The target is a DUF1801 domain-containing protein from Bacillales.

Target sequence: MNQQVTDYIQNITNESQVEVCKRIRQLIHENIPNVEEQVKYKQAFYSILGKQVCVYFPAKDWINVTLFQAANLEAPAGFFEKSDHADRKTIKIRNGKEFDFDVLAGLFKKLGEAQ

Starting nanobody, numbered sequentially: QVQLVESGGGMVQPGGSLRLSCAASGFTVKSYWMHWVRRAPGKGPEWVSTILEDDGVTSYADSVEGRFTISRDNAKNTLYLQMNSLKPEDTALYYCAKEGFSDTIDESDYWGQGTQVTVSS

A model of the two together, with the target as the first chain:
């Protein structure tokens, strides 16, 4: 566990967003073996063998999660934000709204298997 | 063919303002993460700012936050950096960069030629 990422999460001013980011971090490490984590561009940044696989960061009213190398990932309708970029998927975990972390865990597992 | 052309640099006194432009061709700026990066004399590249695809969420290095603003004009396919309250420490060659698939900024797919910003009294 990278202390830089620990500090990044702990410095988030919204406590509910701190807990969401801790949950995302746990799911990444549970489902993507050999992942490297760091802080880049003020984002929690995850890679395998020098290739980025996902990032997350707190926006004002949501946590933004972007999955890379994601052209073949599928999720329930409305789970991904609309995007012109075929090879990435963006998920917004909005403050105070229910979110299906089991779907997210499954997506992380698929990302890890594709490596 | 992907091209990035920076402009708008120049000489300015401390406390002054400049607006940099990056005209892009060969791709749609809105669809990619776009960065501003600078190189001060004798130093390696320093990340300055990023604007994300689609909804345009922005981020800034601590040294420029509150003074610089990244933006884009999707109709003109152009990226901007508004630089206010300039300091001598902001003196550098400024580049815009299209994102790459690497986890390092030096491996961005494409860089422009850069535009020089000089802040001196």
């Amino acid at each position: 566990m990278n202390q830089q990422v620990t500090d990044y999460i702990q410095n988030i001013t919204n406590e509910s967003q701190v807990e969401v980011c801790k949950r995302i971090r746990q799911l990444i490490h549970e489902n993507i073996p050999n992942v490297e984590e760091q802080v880049k561009y003020k984002q929690a940044f995850y890679s395998i063998l020098g290739k980025q696989v996902c990032v997350y960061f707190p926006a004002k009213d949501w946590i933004n999660v972007t999955l890379f190398q994601a052209a073949n990932l599928e999720a329930p309708a409305g789970f991904f934000e609309k995007s012109d970029h075929a090879d990435r998927k963006t998920i917004k975990i909005r403050n105070g709204k229910e979110f299906d972390f089991d779907v997210l865990a499954g997506l992380f597992k698929k990302l890890g298997e594709a490596q | 063919q992907v091209q990035l052309v920076e402009s708008g640099g120049g000489m300015v006194q401390p406390g002054g303002s400049l607006r940099l432009s990056c005209a892009a061709s060969g791709f749609t700026v809105k669809s990619y993460w776009m960065h501003w990066v600078r190189r001060a004399p004798g130093k390696g590249p320093e990340w300055v700012s990023t604007i994300l695809e689609d909804d345009g969420v922005t981020s800034y290095a601590d040294s420029v936050e509150g003074r610089f603003t990244i933006s884009r004009d999707n109709a003109k396919n152009t990226l901007y950096l508004q630089m206010n309250s300039l300091k001598p420490e902001d003196t550098a060659l400024y580049y815009c960069a299209k994102e790459g698939f690497s986890d390092t900024i030096d491996e961005s797919d494409y860089w422009g030629q850069g535009t020089q910003v000089t802040v001196s009294s």

Every structure and binding outcome here comes from computation, not experiment.

What does G100Q do, given that the binder's Gly100, in CDR3, has no consistent contact with the target?

Prediction: Binding is expected to stay about the same, so the starting design remains the running best. Gln100 only grazes target Gln52, probably too lightly to matter.

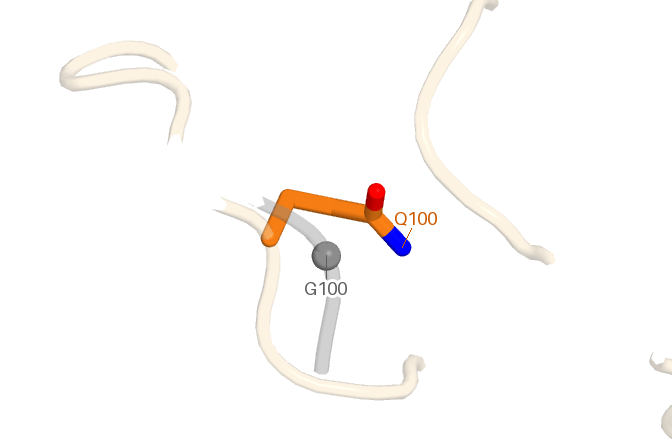
G100Q, with the old residue gray and the new orange; target residues, blue in close-ups, are too distant to appear here. Only one of the repeated predictions is pictured each time, with dashes for its possible hydrogen bonds; a bond that most other predictions lack is treated as absent in the text.

Binder Asp54 (CDR2) hydrogen-bonds to target Ser83 near the like-charged Asp84, while binder Phe101 (CDR3) brushes target Lys51, Gln52 and Asp87. How does D54H+F101W fare?

Prediction: Modelled binding hardly changes, and neither substitution is kept. His54 hydrogen-bonds to target Asp84, Trp101 skims target Gln52, and binder Asp103 gains a hydrogen bond to target Gln38. The contacts do not explain why this brings no benefit.

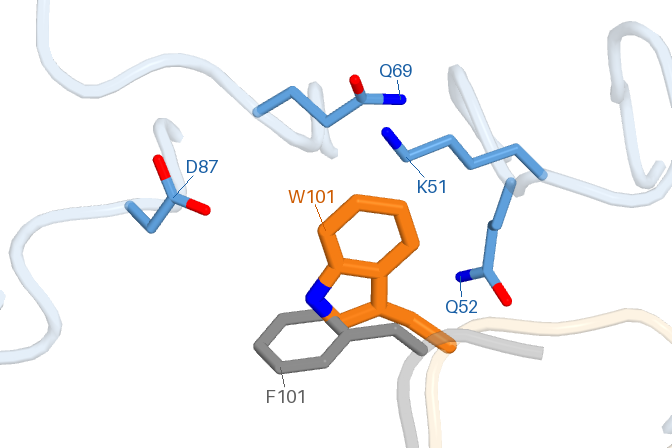
F101W with target Lys51, Gln52, Gln69 and Asp87.

In CDR3, Ile105 rests against target Tyr41. Does I105L make a difference?

Prediction: This candidate is predicted to bind about as tightly as the running best, which stands. Leu105 scarcely reaches target Tyr41, suggesting that this particular contact contributes little.

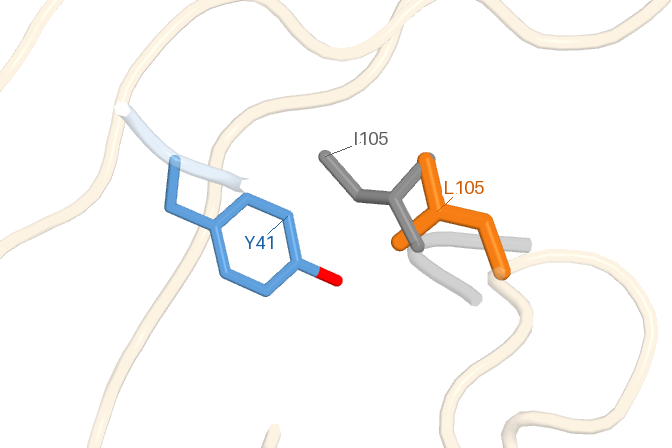
I105L beside target Tyr41.

Binder Trp33 (CDR1) lies against target Gln43, Val55, Thr66 and Phe68, and binder Asp54 hydrogen-bonds to target Ser83. What follows from W33G+D54W?

Prediction: The pair is predicted to bind more weakly and is dropped. No reliable pose emerges. Stripping a broad ring from the target's strands is a plausible cause, though D54W may share the blame.

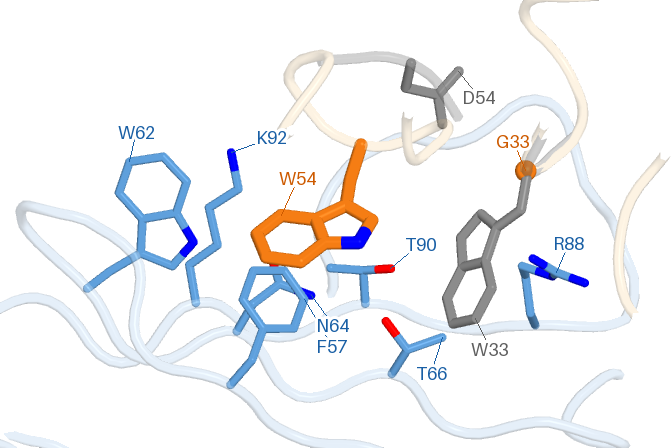
W33G+D54W laid onto the earlier pose, with target residues including Phe57, Trp62, Thr66 and Arg88.

In CDR3, Ser102 lightly touches target Gly50 and Gln52, and Thr104 grazes target Lys40 and Tyr41. What about S102Y+T104V?

Prediction: Computed binding is much the same, so the running best holds. In a shifted pose, Tyr102 meets target Tyr41, Phe45, Val55 and Phe68 and hydrogen-bonds to Gln43, while Val104 has no lasting partner. Binder Trp33 trades target Val55 and Phe68 for Phe57, so gains and losses may cancel.

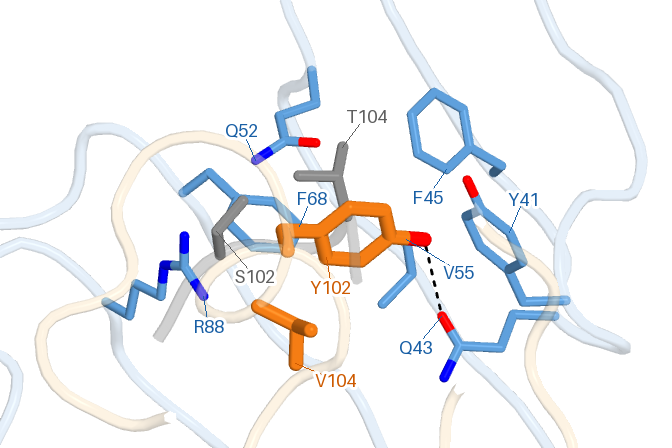
S102Y+T104V near target Tyr41, Gln43, Phe45, Val55 and Phe68, with the old binder laid onto the new pose.

Binder Asp103 (CDR3) hydrogen-bonds to target Ser47, makes a backbone hydrogen bond with Lys40 and packs against Phe45 and Gly50; binder Thr104 makes only glancing contact. How does D103E+T104D compare?

Prediction: Predicted binding is level, and the pair is left behind. Glu103 keeps those contacts and adds a hydrogen bond to target Gln38, while Asp104 just reaches target Lys40. Either acid seems to serve at 103.

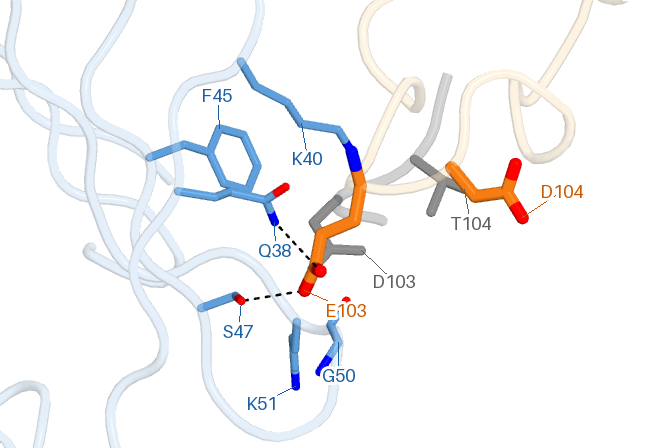
D103E+T104D with target Gln38, Lys40, Phe45, Ser47, Gly50 and Lys51.

Binder Leu52 (CDR2) leans on target Phe57, and binder Glu99 (CDR3) forms a salt bridge with target Arg88. What does L52Y+E99D do?

Prediction: It is predicted to bind far more tightly and becomes the running best. Tyr52 still meets target Phe57 and adds a hydrogen bond to Gln43, while the shorter Asp99 keeps the bridge. Binder Trp33 gains packing with target Arg88, and binder Asp55 with target Trp62, though a few other contacts lapse. Tyrosine plausibly suits this partly aromatic, partly polar patch, but the pair's effects are not separated here.

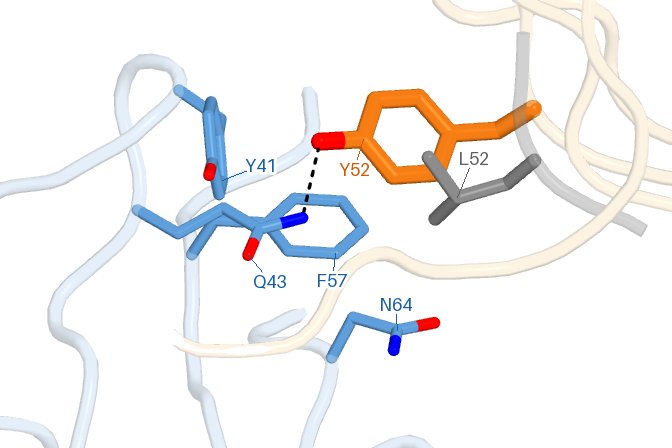
L52Y with target Tyr41, Gln43, Phe57 and Asn64.

Binder Trp33 now covers target Thr66, Phe68 and Arg88, and binder Asp99 pairs with that arginine. How does W33Y+D99E turn out?

Prediction: The candidate is predicted to bind far more weakly and is discarded. Without a dependable pose, the smaller ring and the longer acid both remain suspects.

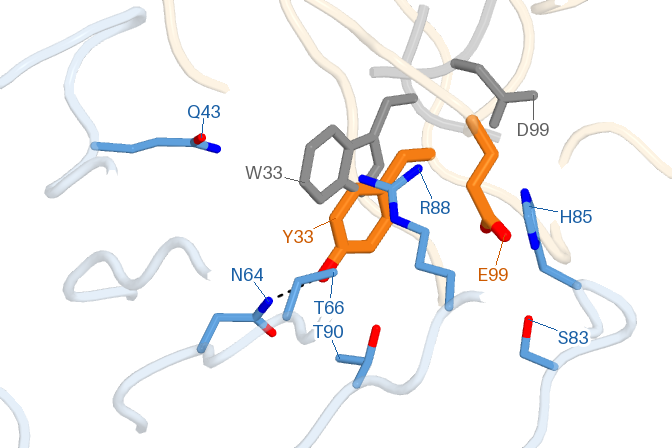
W33Y+D99E with target residues including Gln43, Thr66, His85 and Arg88.

Binder Tyr32 (CDR1) sits against target His85, and binder Phe101 now against target Tyr41. What comes of Y32N+F101L?

Prediction: Both are carried forward, as the candidate is predicted to bind more tightly. Asn32 only brushes target His85 and Arg88, while Leu101 stays on target Tyr41. Binder Trp33 and Asp103 pick up target Val55 and Phe45, respectively, so smaller side chains may let their neighbours settle closer.

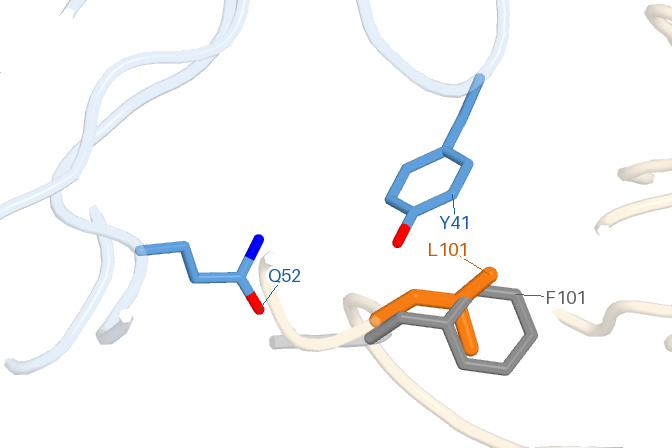
F101L with target Tyr41 and Gln52.

What happens with Y52T, given that binder Tyr52 hydrogen-bonds to target Gln43 and lies against Phe57?

Prediction: With threonine the nanobody is predicted to bind far more weakly, so tyrosine stays. The pose is different and Thr52 finds no stable partner, probably being too short to span this patch.

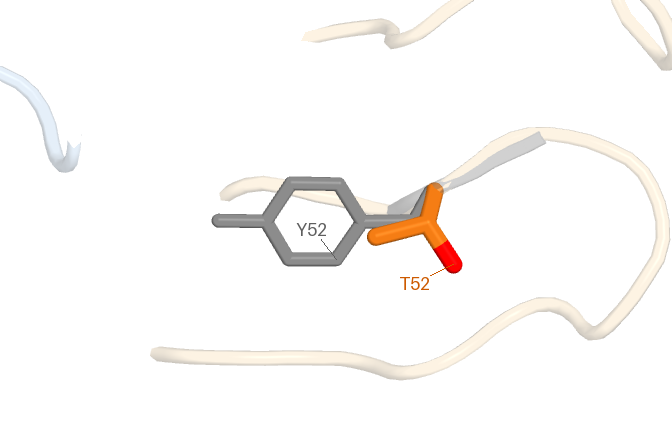
Y52T with the old binder laid onto the new pose and no target residue near enough to draw.

Binder Tyr52 engages target Gln43 and Phe57. Binder Asp103, though near target Glu36, forms a salt bridge with Lys40, hydrogen bonds with Gln38, Lys40 and Tyr41, and packing with Phe45 and Gly50. What of Y52N+D103Y?

Prediction: Predicted to bind far more weakly, it is set aside. The pose shifts, leaving Asn52 unengaged and Tyr103 against target Lys40, Phe45, Gly50 and Gln52. That packing apparently cannot replace the lost ring and charge.

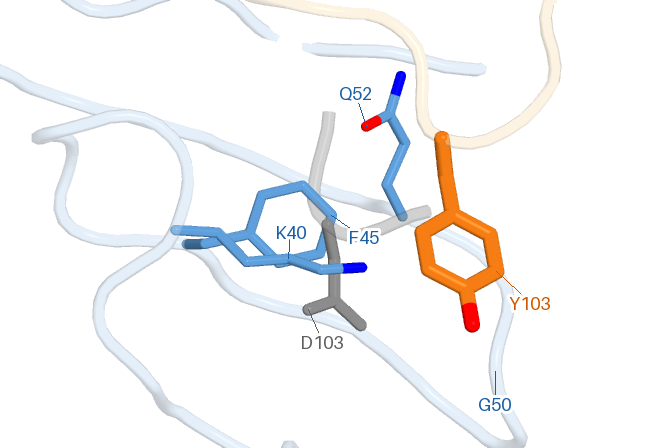
D103Y with target Lys40, Phe45, Gly50 and Gln52, the old binder laid onto the new pose.

Binder Glu53 (CDR2) and Asp99 both form salt bridges with target Arg88, and Asp99 also hydrogen-bonds to target His85. What does E53R+D99P bring?

Prediction: The running best stands, since this candidate is predicted to bind far more weakly. Its pose is uncertain, but removing both acids and putting a positive charge near target Arg88 is probably costly. Proline may also distort CDR3.

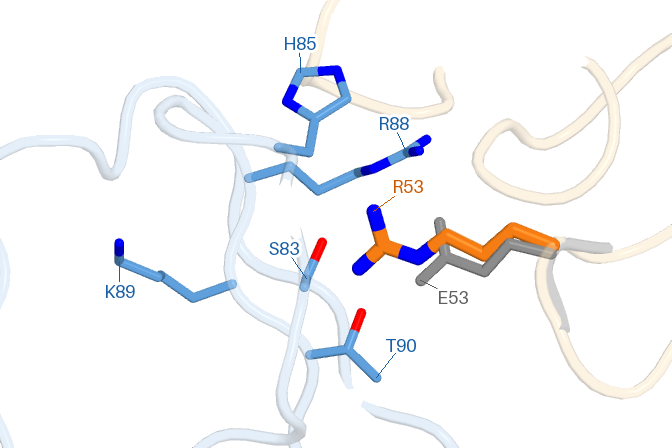
E53R laid onto the earlier pose, with target Ser83, His85, Arg88, Lys89 and Thr90.

Binder Asp55 (CDR2) touches target Trp62 and forms a salt bridge with Lys92, while binder Leu101 rests on target Tyr41. How does D55G+L101F do?

Prediction: It is predicted to bind more weakly and is not kept. Gly55 loses both contacts. Phe101 retains target Tyr41 and adds a backbone hydrogen bond to Gln52, but binder Asp103 leaves target Phe45. Either substitution could be responsible.

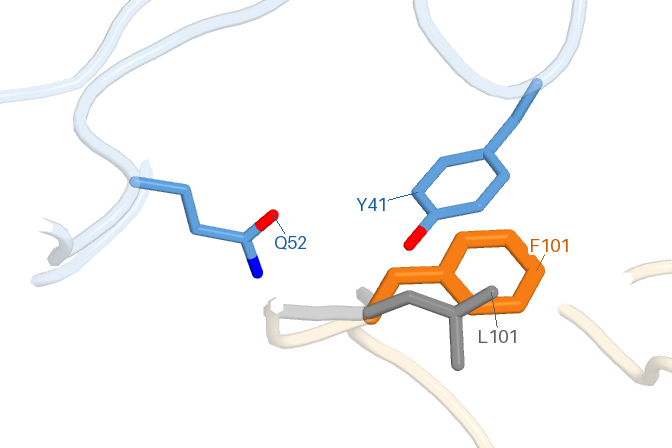
L101F with target Tyr41 and Gln52.

In CDR2, Asp55 meets target Trp62 and Lys92, and Ser59 lies against target Lys42. What is expected of D55Y+S59T?

Prediction: This pair is predicted to bind far more weakly and goes no further. No trustworthy pose is found; lost charge or added bulk at 55 may matter, as may S59T.

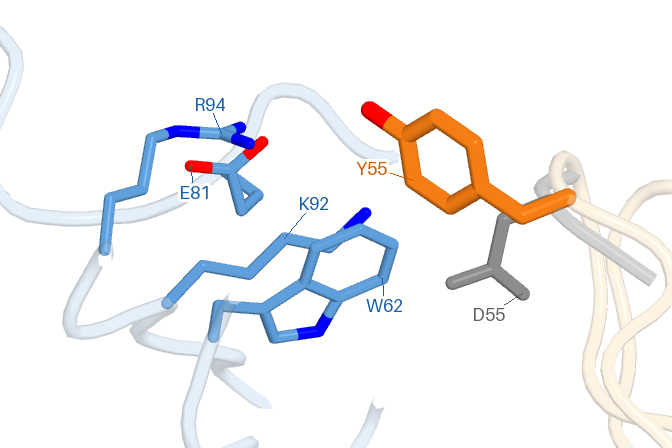
D55Y laid onto the earlier pose, with target Trp62, Glu81, Lys92 and Arg94.

Binder Trp33 spans target Val55, Thr66, Phe68 and Arg88, while binder Gly100 skims target Gln52, Phe68 and Arg88. Where does W33F+G100I land?

Prediction: It is dropped, being predicted to bind far more weakly. In a shifted pose, Phe33 meets target Phe57 and Asn64, and Ile100 meets target Phe57 and Thr66. Binder Tyr52 and Glu53 lose their bonds to target Gln43 and Arg88, suggesting that the redistributed bulk displaces CDR2.

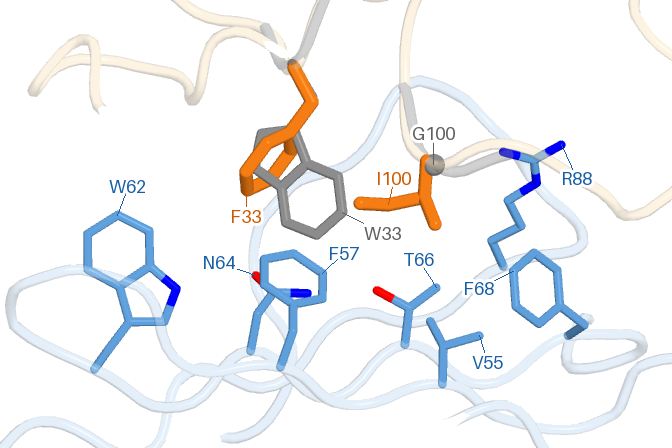
W33F+G100I near target Phe57, Asn64, Thr66, Phe68 and Arg88, with the old binder laid onto the new pose.

Binder Leu101 packs against target Tyr41. What does L101F do alone?

Prediction: Leucine is retained, because the phenylalanine version is predicted to bind far more weakly. Phe101 still meets target Tyr41, but binder Ile105 loses that residue, and binder Asp103 loses its backbone hydrogen bond to target Lys40. The ring may unsettle CDR3. The contacts leave unclear why D55G+L101F suffers less.

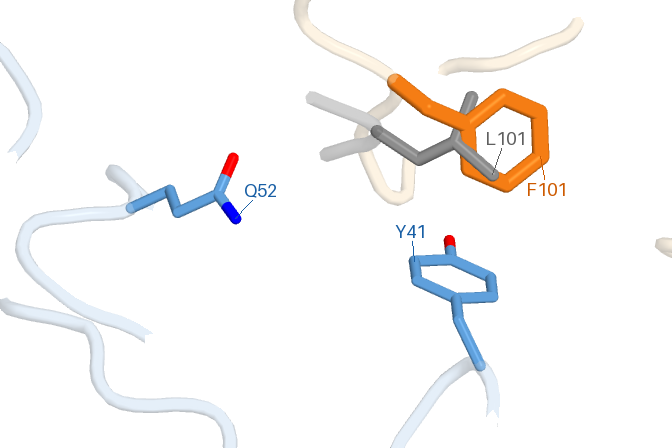
L101F alone, beside target Tyr41 and Gln52.

Y52F removes only the hydroxyl from binder Tyr52, the partner of target Gln43 and Phe57. What results?

Prediction: The nanobody is predicted to bind far more weakly, so Tyr52 remains. The pose shifts, Phe52 moves to target Lys42, and binder Trp33 leaves target Val55, Thr66 and Phe68 for Gln43 and Phe57. The hydroxyl's hydrogen bond probably holds the interface in register.

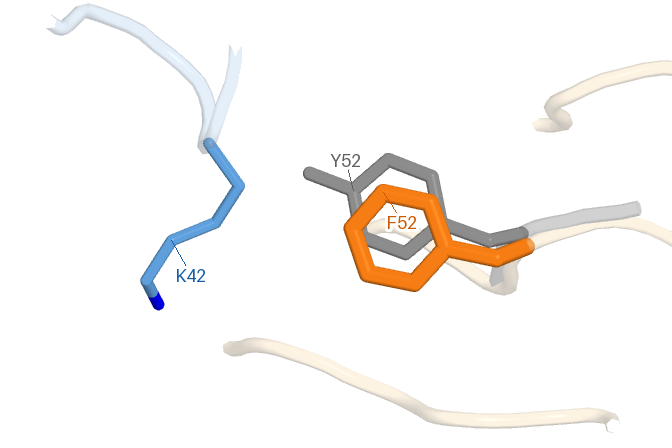
Y52F with target Lys42, the old binder laid onto the new pose.

Binder Gly100 has only faint contact with target Gln52, Phe68 and Arg88. How does G100S fare?

Prediction: This candidate is predicted to bind more tightly and takes over as the running best. Ser100 hydrogen-bonds to target Gln52 and packs against Phe68, and binder Asn32 gains a hydrogen bond to target His85. A small polar group seems to fit here; the longer glutamine, tried in the starting design, adds nothing.

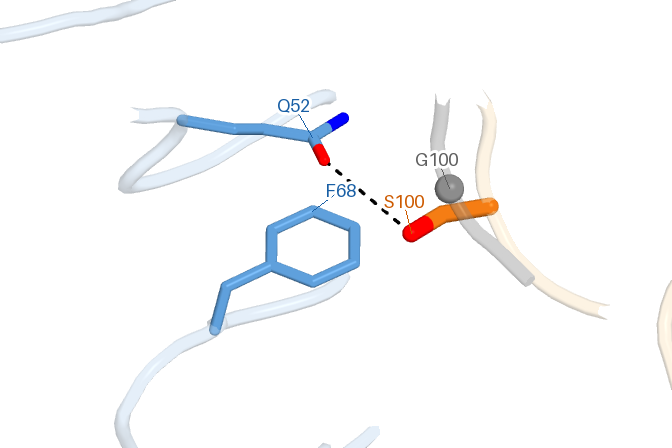
G100S with target Gln52 and Phe68.

With binder Tyr52 on target Gln43 and Phe57, and binder Leu101 on target Tyr41, what does Y52I+L101F give?

Prediction: It is predicted to bind far more weakly, leaving the running best in place. Ile52 keeps target Phe57 but cannot hydrogen-bond to Gln43. Phe101 touches target Tyr41 and Phe68, while binder Ser100 loses both its partners. Judging by the single substitutions at these positions, both probably hurt.

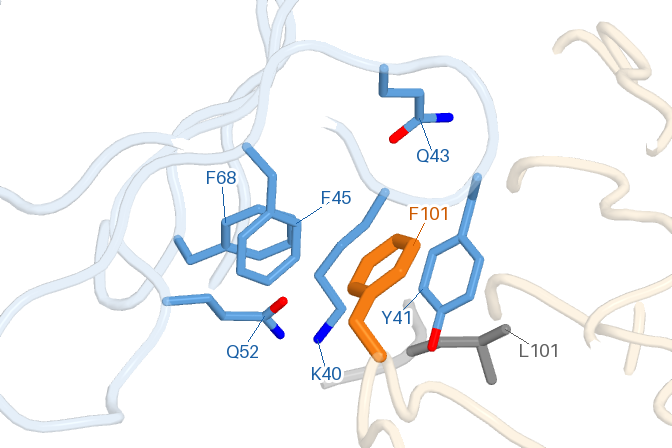
L101F with target Lys40, Tyr41, Gln43, Phe45, Gln52 and Phe68.

The best design overall carries Y32N+L52Y+E99D+G100S+F101L and is predicted to bind far more tightly than the start.

Final sequence: QVQLVESGGGMVQPGGSLRLSCAASGFTVKSNWMHWVRRAPGKGPEWVSTIYEDDGVTSYADSVEGRFTISRDNAKNTLYLQMNSLKPEDTALYYCAKDSLSDTIDESDYWGQGTQVTVSS

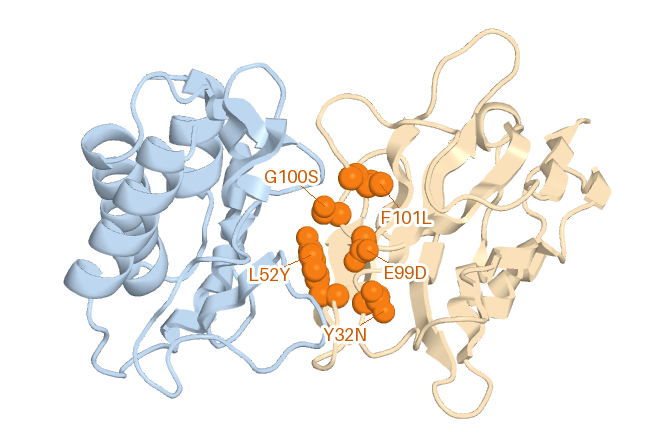
The final complex, with the target pale blue, the binder pale orange and side chains that differ from the start as orange spheres.

Against this target, the predictions favor two aromatic anchors on the binder: Trp33 across target Thr66, Phe68 and Arg88, and Tyr52 linking target Phe57 and Gln43. They favor acids facing the target's positive charges, with binder Glu53 and Asp99 at Arg88, Asp55 at Lys92, and Asp103 at Lys40. The binder's framework, never varied here, adds Trp47 against target Tyr41 and Lys42, and Asp62 and Glu65 paired with that lysine. In CDR3, the predictions prefer modest side chains: a small polar serine at 100 for target Gln52 and Phe68, and leucine at 101 for target Tyr41.

They argue against losing the tyrosine at binder position 52, even just its hydroxyl, and against phenylalanine at 101. Shrinking binder Trp33 or removing the acids at 53, 55, 99 and 103 also looks unfavorable, though that evidence comes only from paired substitutions.